Target, a lipocalin family protein from Epilithonimonas sp.: MKKVLFFLFIVLVSVQCRKDDDKPATVTEPNLQGRWYVVSHSVIDDRTGTPELAETQYTDCEKKTYIEYLDTGKSVSVRYRETFSECILDSEGSSNYTWDKTANTIKHNYTNNSVFEYNIVKLTDKELVTKFYFLSDSGGVFHTVYELKTYKRN

Starting nanobody: QVQLQESGGGLVQAGDSLRLSCAASGRTFSINIMGWFRQAPGKEREFVAGIRWRSGSPHYADFVKGRFTISRDNVKNTVYLQMNSLKPEDTAVYYCAAQNGVPLPDGIRKNLYWGQGTQVTVSS

The predicted pose of the binder on its target:
């Protein structure tokens, strides 16, 4: 299991529901649950912090692409693509997910027993930013890169 | 679902040699790359050596070229790092890494796995 990639932001939970306080508990930590639409996608060289690939330019059609985290513990991914001036559903998938608030990670478990772990860089009411490390062999030298994905909801 | 177990770390003196091993277990099909990274106290994790699994083609970071050799055993799903002419600046936790390709509905997705690390300490 990965436990050493520490560029995680730790979100401090400051909300307490007091016994005699009739105020509702204030959520100071935004909830991951919900539907998140793609905003941008970059691949960054981890050694230099500079782009390995140009930031993705999304069309209006492609911006309908989303991942949704359900309260059932399932995630649903839906991708849209523009073809011949029509916006079509290109693919969809699902996983079981686990949100580790201490580690600031999301694990996606697929039916083929694959597990993917994403680091949460930012989570607000309206923005989700994730980081996913992998190896690139571009230029014939192995080096660590990360995928940086930004999502919004509303 | 790929587990990596490093071994072979320890305390040695400058000029000594050490051999690290990393065995992969679990769902090891479609591993494309295995290799070694290291992290010294107060420093970022850095690439040391890697090997393309099918071809056996090795790759090395510039700072270790000529002193370290990576190799593999396909039967044991194990990668080795032979470290010669060790220096105090080689002191670090050495991590095994493996990357596979996973077919998903939207294509092949790379997944990178890490071992727990093995300490190498080189005294002067």
């Amino acid at each position: 299991m990965k436990k050493v990639l520490f560029f995680l932001f730790i979100v401090l939970v400051s909300v307490q529901c007091r016994k005699d306080d009739d105020k509702p508990a204030t959520v100071t930590e935004p909830n991951l649950q919900g539907r998140w639409y793609v905003v941008s996608h970059s691949v960054i060289d981890d050694r230099t912090g500079t782009p390995e690939l140009a930031e993705t330019q999304y069309t209006d059609c492609e911006k309908k692409t989303y991942i949704e985290y359900l309260d059932t513990g399932k995630s649903v991914s839906v991708r849209y693509r523009e073809t011949f001036s029509e916006c079509i559903l290109d693919s969809e998938g699902s996983s079981n997910y686990t949100w580790d608030k201490t580690a600031n990670t999301i694990k996606h478990n697929y039916t083929n027993n694959s597990v993917f772990e994403y680091n949460i860089v930012k989570l607000t009411d309206k923005e989700l930013v994730t980081k996913f490390y992998f190896l690139s062999d571009s230029g014939g030298v192995f080096h660590t890169v990360y995928e940086l994905k930004t999502y919004k909801r509303n | 679902q790929v587990q990596l177990q490093e071994s072979g770390g320890g305390l040695v003196q400058a000029g000594d040699s050490l051999r690290l091993s990393c065995a992969a277990s679990g769902r090891t099909f479609s591993i494309n790359i295995m290799g070694w990274f290291r992290q010294a106290p107060g420093k970022e994790r850095e690439f040391v050596a890697g090997i393309r699994w099918r071809s056996g083609s090795p790759h090395y970071a510039d700072f270790v070229k000529g002193r370290f050799t990576i190799s593999r055993d396909n039967v044991k799903n194990t990668v080795y790092l032979q470290m010669n002419s060790l220096k105090p600046e080689d002191t670090a936790v050495y991590y095994c890494a493996a990357q596979n390709g996973v077919p998903l509905p939207d294509g092949i997705r790379k997944n990178l796995y890490w071992g727990q690390g093995t300490q190498v300490t080189v005294s002067s």

The site lies mainly on the target's β-strands, where Y110, F116, F134 and L135 offer a hydrophobic surface. The nanobody's CDR3 covers these residues, while CDR2 meets a target loop carrying D137 and F142. All structures and binding outcomes described here come from computation, not experiment. Both chains are numbered sequentially, without an antibody numbering scheme. Changes always refer to the binder, and each variant is compared with its parent, the best design up to that point.

### Variant 1

D106G/N111D/L112H gives a much poorer predicted binder, with no reliable pose. In the parent's CDR3, D106 only grazes target R79 and S91, N111 hydrogen-bonds to the target's V115 backbone and lies against its F116, and L112 rests on target F134 and L135. A new charge and a polar ring may suit this hydrophobic surface badly.

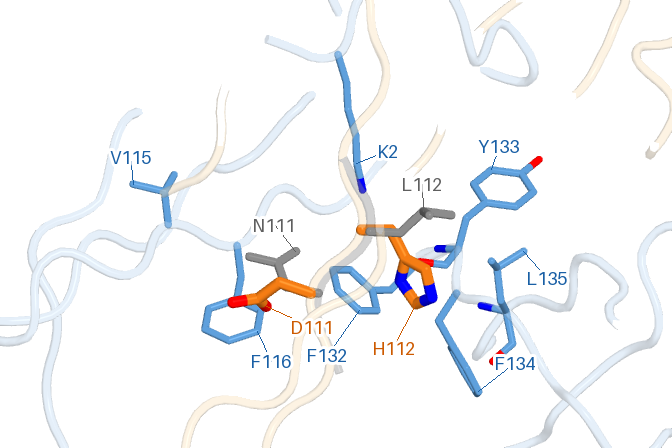
L112H and N111D overlaid on the parent's pose near target F116, F134 and L135, with old side chains gray, new ones orange and target residues blue. Only one of the repeated predictions is pictured each time, with dashes for its possible hydrogen bonds; the text counts only contacts that most of the models share.

### Variant 2

With R52K/N111L, predicted binding is stronger, and this variant becomes the parent. In CDR2, K52 keeps arginine's salt bridge to target D137 and its contact with target F142. L111 gives up the hydrogen bond to target V115 but touches both target F116 and F132. Binder P105 gains contact with target E92, while binder Q1 loses its own bond to V115. Leucine against two aromatic rings is a plausible source of the gain, though neither change is tested alone.

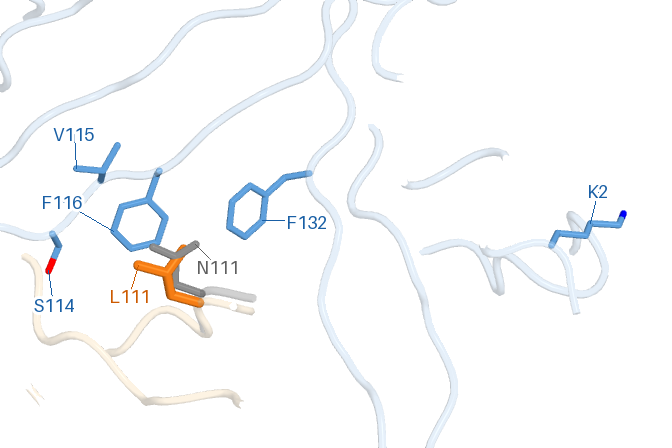
N111L beside target V115, F116 and F132.

### Variant 3

I33Y/I51F makes a better predicted binder and is carried forward. In CDR1, I33 reaches only target F142, whereas the larger Y33 also reaches target L135. Position 51 in CDR2 goes from brushing F142 to no stable contact, and binder H59 loses its hydrogen bond to the target's G140 backbone. Tyrosine's wider coverage may explain the improvement, but F51 could contribute indirectly.

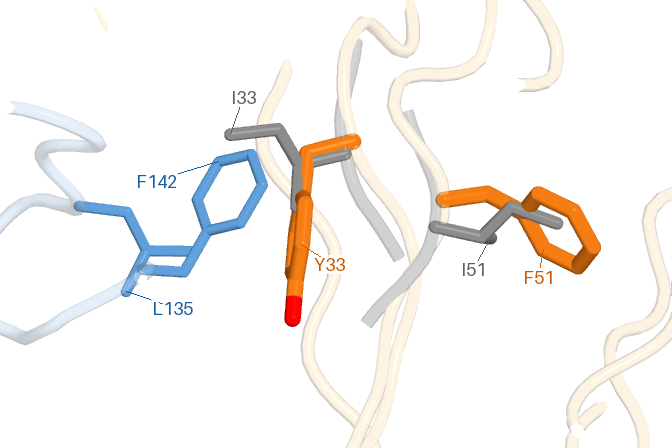
I33Y and I51F with target L135 and F142.

### Variant 4

Y33V/L104Y/L112G greatly weakens predicted binding, and no dependable pose emerges. The parent's Y33 and L112 both cover target L135, so shrinking them together probably exposes that patch. Tyrosine also adds bulk where CDR3's L104 sits against target Y110 and F116.

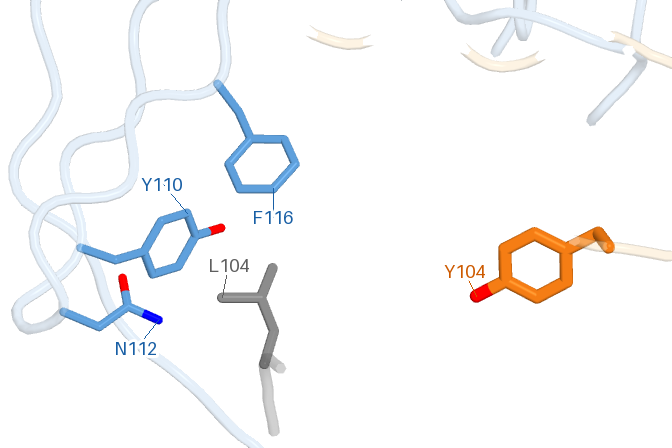
L104Y overlaid on the parent's pose near target Y110, N112 and F116.

### Variant 5

D106F/L111F is a far poorer predicted binder, and its placement is uncertain. Phenylalanine may be too large for the space L111 fills against target F116 and F132. The other change puts a hydrophobic ring near the target's polar R79 and S91, so either could be responsible.

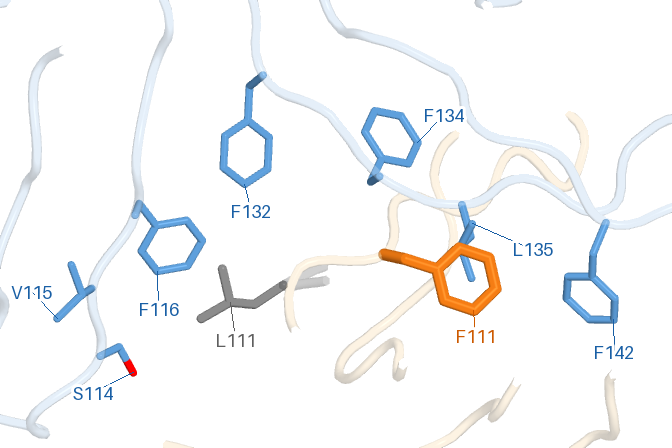
L111F overlaid on the parent's pose near target F116 and F132.

### Variant 6

Predicted binding is much weaker with D106G/R109L, which yields no trustworthy pose. The parent's R109, in CDR3, lies along target F116 and now forms a salt bridge with target E147. Leucine cannot make that bridge, and glycine at 106 may loosen the loop.

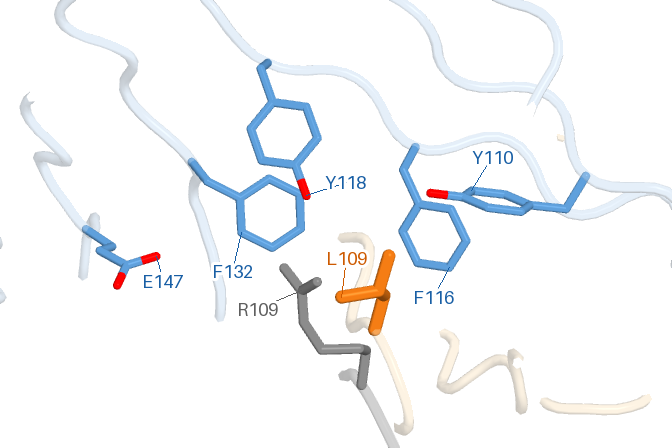
R109L with target F116, Y118 and E147.

### Variant 7

Y33L/L104K produces a much poorer predicted binder. L33 retains the contacts with target L135 and F142 and adds D137. K104 still lies against target Y110 and F116, and gains a hydrogen bond to Y110. These contacts do not explain the loss, although partly burying lysine's charge could be costly.

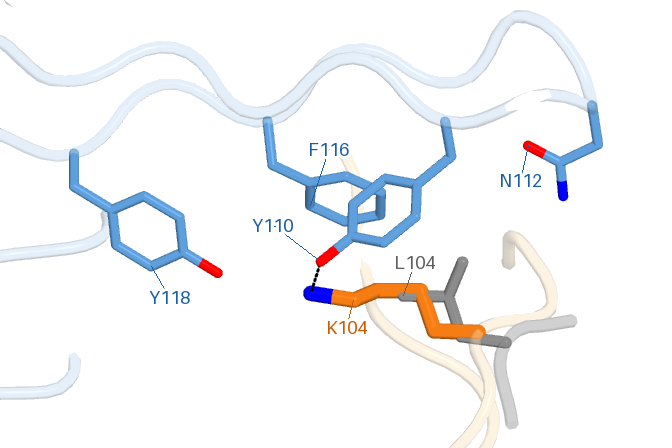
L104K beside target Y110 and F116.

### Variant 8

For Y33V/K52L, predicted binding is far weaker. V33 still touches target L135 and F142. L52 keeps touching D137 and F142 and adds G140 and V141 of the same target loop, but the salt bridge is gone. Binder L111 gains target S114, while binder P105 loses target E92. The extra contacts apparently cannot offset losing the charge pair, the tyrosine ring, or both.

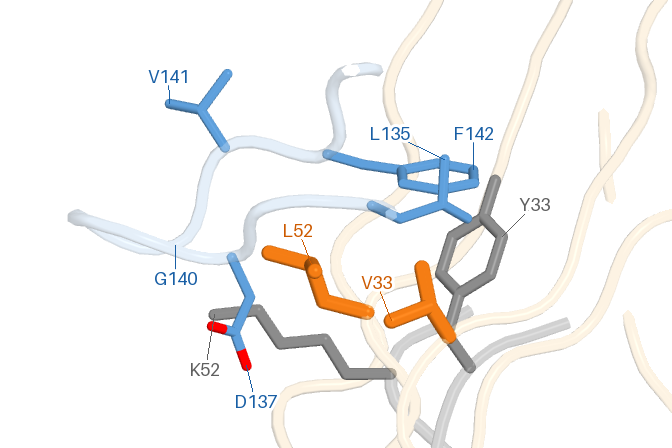
K52L and Y33V with target L135, D137 and F142.

### Variant 9

Y33W/L112Q leaves predicted binding much weaker and the pose unresolved. Glutamine puts a polar amide where L112 covers target F134 and L135, and tryptophan enlarges the ring that meets target L135 and F142. As in variants 1 and 4, replacing L112 accompanies the loss of a reliable pose, suggesting that it helps anchor CDR3.

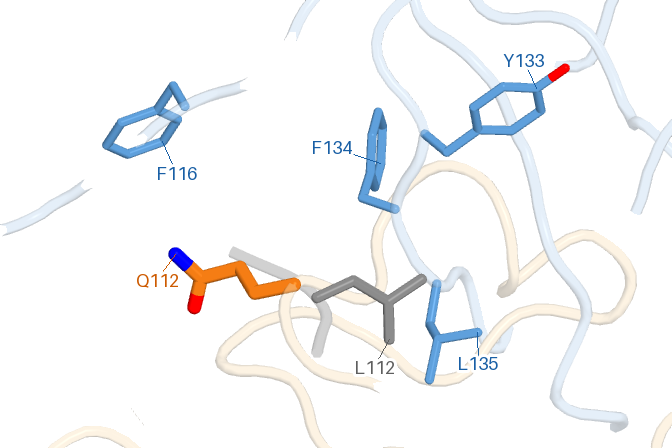
L112Q overlaid on the parent's pose near target F134 and L135.

### Variant 10

Q99L/R109Y is a much poorer predicted binder that cannot be placed reliably. The parent's Q99, in CDR3, touches target L135 and hydrogen-bonds to its backbone, while R109 pairs with target E147. Leucine cannot supply that side-chain hydrogen bond, nor tyrosine the charge, so two polar anchors are probably lost together.

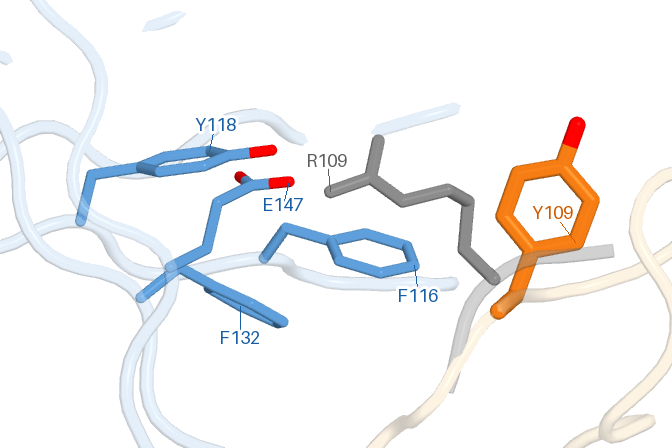
R109Y overlaid on the parent's pose near target F116 and E147.

### Variant 11

With D106K/L111A, predicted binding drops sharply and no convincing pose is found. Alanine is probably too short to replace L111 against target F116 and F132. Lysine reverses the charge near target R79, which may add repulsion.

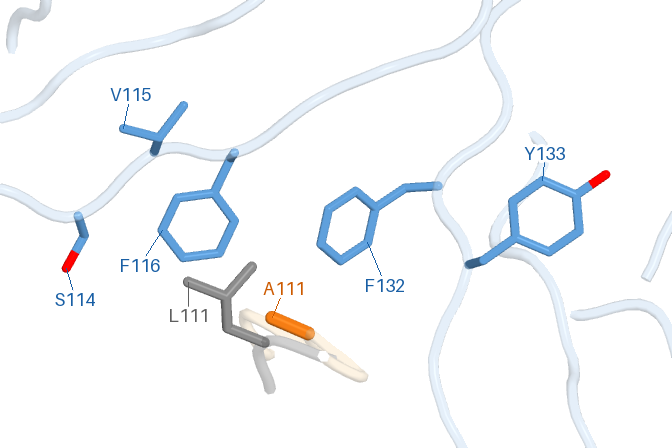
L111A overlaid on the parent's pose near target F116 and F132.

### Variant 12

H59R/V102I/L104T makes predicted binding far weaker. In CDR2, R59 touches target F142 as histidine does. In CDR3, I102 keeps target S114 and T104 keeps target Y110, but both lose target F116. Binder P105 gains contacts with target S91 and Y110, and binder R109 comes close to the like-charged target K149. Uncovering the F116 ring is a likely cost.

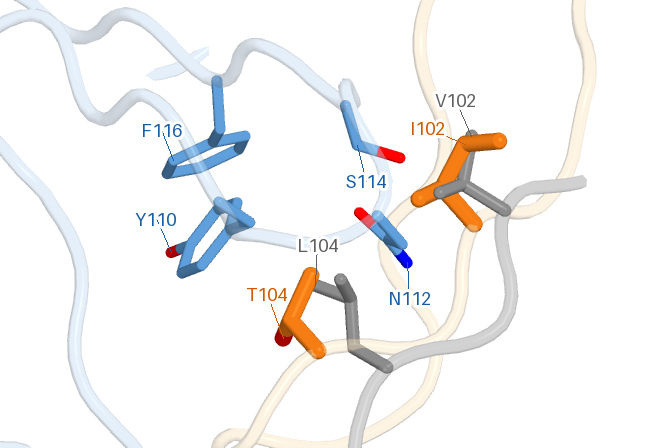
L104T and V102I with target Y110, S114 and F116.

### Variant 13

N32D/D106E/K110P is a better predicted binder and becomes the parent. Position 32, in CDR1, has no stable target contact before or after. Where D106 only skims the target, E106 hydrogen-bonds through its backbone to target R79. P110 keeps lysine's contact with target F134. The new bond may help, and proline may stiffen CDR3 while removing a charge beside an aromatic ring, but the contributions cannot be separated.

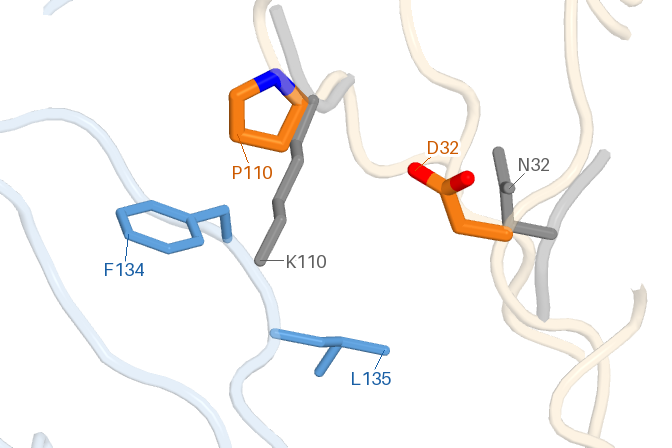
K110P and N32D, with target F134 and L135.

### Variant 14

Predicted binding is weaker with L104T/L111Q. This time T104 touches both target Y110 and F116, as leucine does. Q111 restores the hydrogen bond to the target's V115 backbone but loses target F132. Binder E106 gains a hydrogen bond to target S77, and binder P105 trades target E92 for Y110. The added polar bonds seem not to repay the loss of two leucines on an aromatic surface.

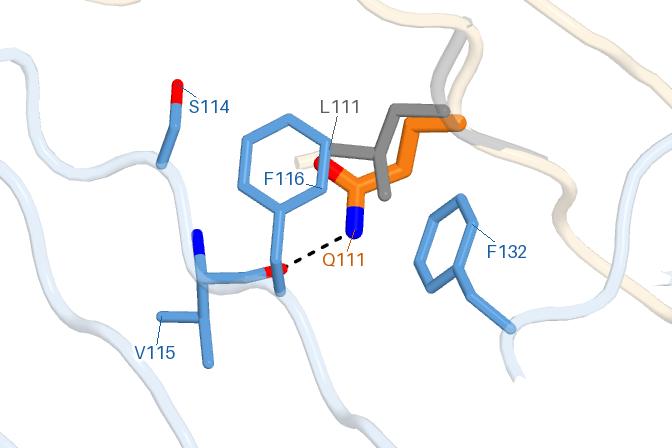
L111Q beside target V115, F116 and F132.

### Variant 15

L104I/R109Q/L111N yields a far poorer predicted binder. I104 retains target Y110 and F116. Q109 touches target F116 and F132 but has no salt bridge to E147, and N111 exchanges target F132 for the V115 backbone bond. Binder P105 and E106 gain hydrogen bonds to target S91 and S77, respectively. Again, new hydrogen bonds appear not to compensate, here for the missing charge pair and leucines.

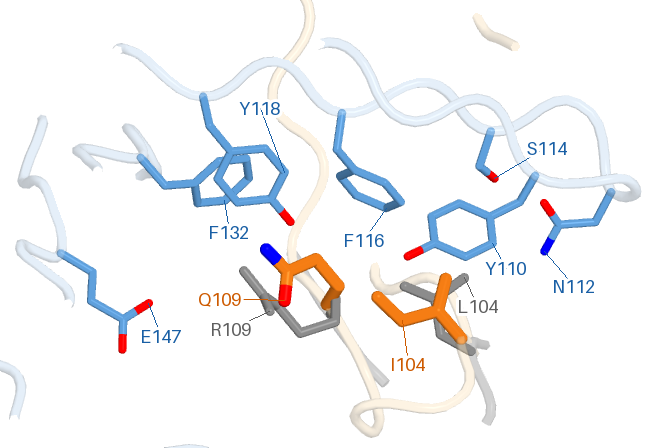
R109Q and L104I with target Y110, F116, F132 and E147.

### Variant 16

F29S/Y33W/L104Y weakens predicted binding greatly. In CDR1, S29 loses phenylalanine's contact with target N112, while W33 and Y104 touch the same target residues as their predecessors. Binder P105 trades target E92 for Y110, binder R109 gains target F132, and framework W114 loses target T144. The larger rings may fit less well, or the loss of F29 may matter more.

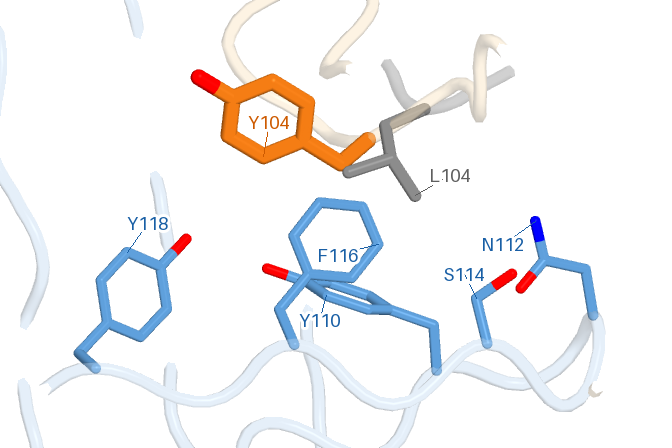
L104Y beside target Y110, N112 and F116.

### Variant 17

E106D/R109L is a much poorer predicted binder. D106 keeps the backbone hydrogen bond to target R79, and L109 stays on target F116 without the E147 salt bridge. Binder H59 and W114 lose target F142 and T144, respectively, while binder P105 gains a backbone bond to target S91. Since earlier parents tolerate D106, losing arginine is the likelier cause.

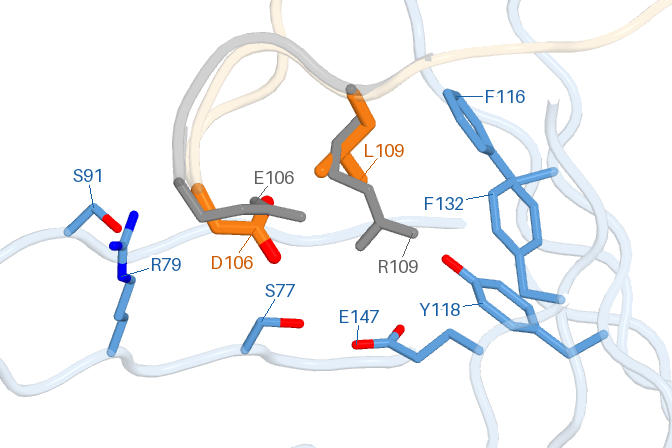
R109L and E106D with target R79, F116 and E147.

### Variant 18

With Y33T/L104F/L111A, predicted binding is far weaker, and the pose shifts. T33 keeps target F142 but loses L135, F104 retains target Y110 and F116, and A111 makes no stable contact. Binder R27 loses its hydrogen bond to the target's N112 backbone, and binder P105 leaves target E92 and G93. Shrinking positions 33 and 111 probably removes support from both the CDR1 and CDR3 sides.

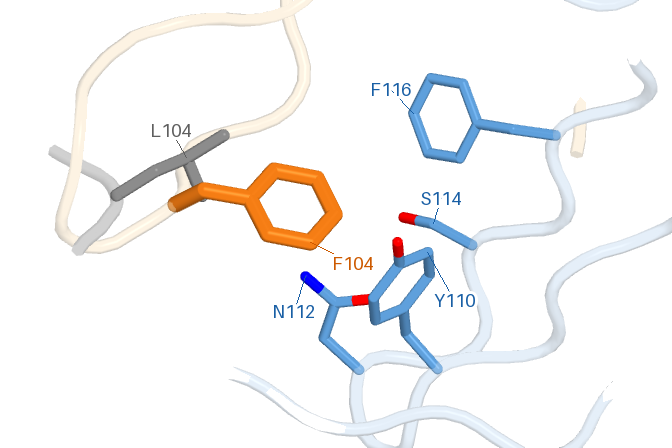
L104F beside target Y110 and F116.

### Final design

The best design overall is variant 13, which carries N32D/I33Y/I51F/R52K/D106E/K110P/N111L. Its modelled interface is confident, and its predicted binding is much stronger than that of the starting nanobody.

Final sequence: QVQLQESGGGLVQAGDSLRLSCAASGRTFSIDYMGWFRQAPGKEREFVAGFKWRSGSPHYADFVKGRFTISRDNVKNTVYLQMNSLKPEDTAVYYCAAQNGVPLPEGIRPLLYWGQGTQVTVSS

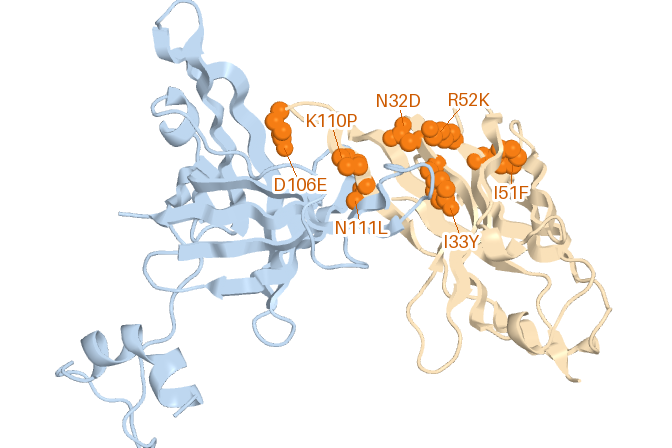
The whole final complex, with the target pale blue, the binder pale orange and side chains that differ from the start shown as orange spheres.

### What the target wants

The predictions favor close hydrophobic coverage of the target's strands by CDR3. Binder V102 and L104 cover target F116, with L104 also on Y110. Binder L111 spans target F116 and F132, P110 meets F134, and L112 covers F134 and L135. Leucine is the preferred side chain at 104, 111 and 112. Binder Y33, with framework F37 and F47, extends the coverage across target L135 and F142.

Around this core, the predictions favor lysine or arginine at binder 52 for target D137, arginine at 109 for target E147, and glutamine at 99 for the target's L135 backbone. An acidic residue is preferred at binder 106, near target R79.

They disfavor removing either salt bridge, swapping the CDR3 leucines for polar, small or aromatic residues, and replacing Y33 with smaller residues or tryptophan. Extra hydrogen bonds do not rescue such designs in the models. Because every variant combines changes, these preferences are inferred from recurring patterns, and some rest on only one or two variants.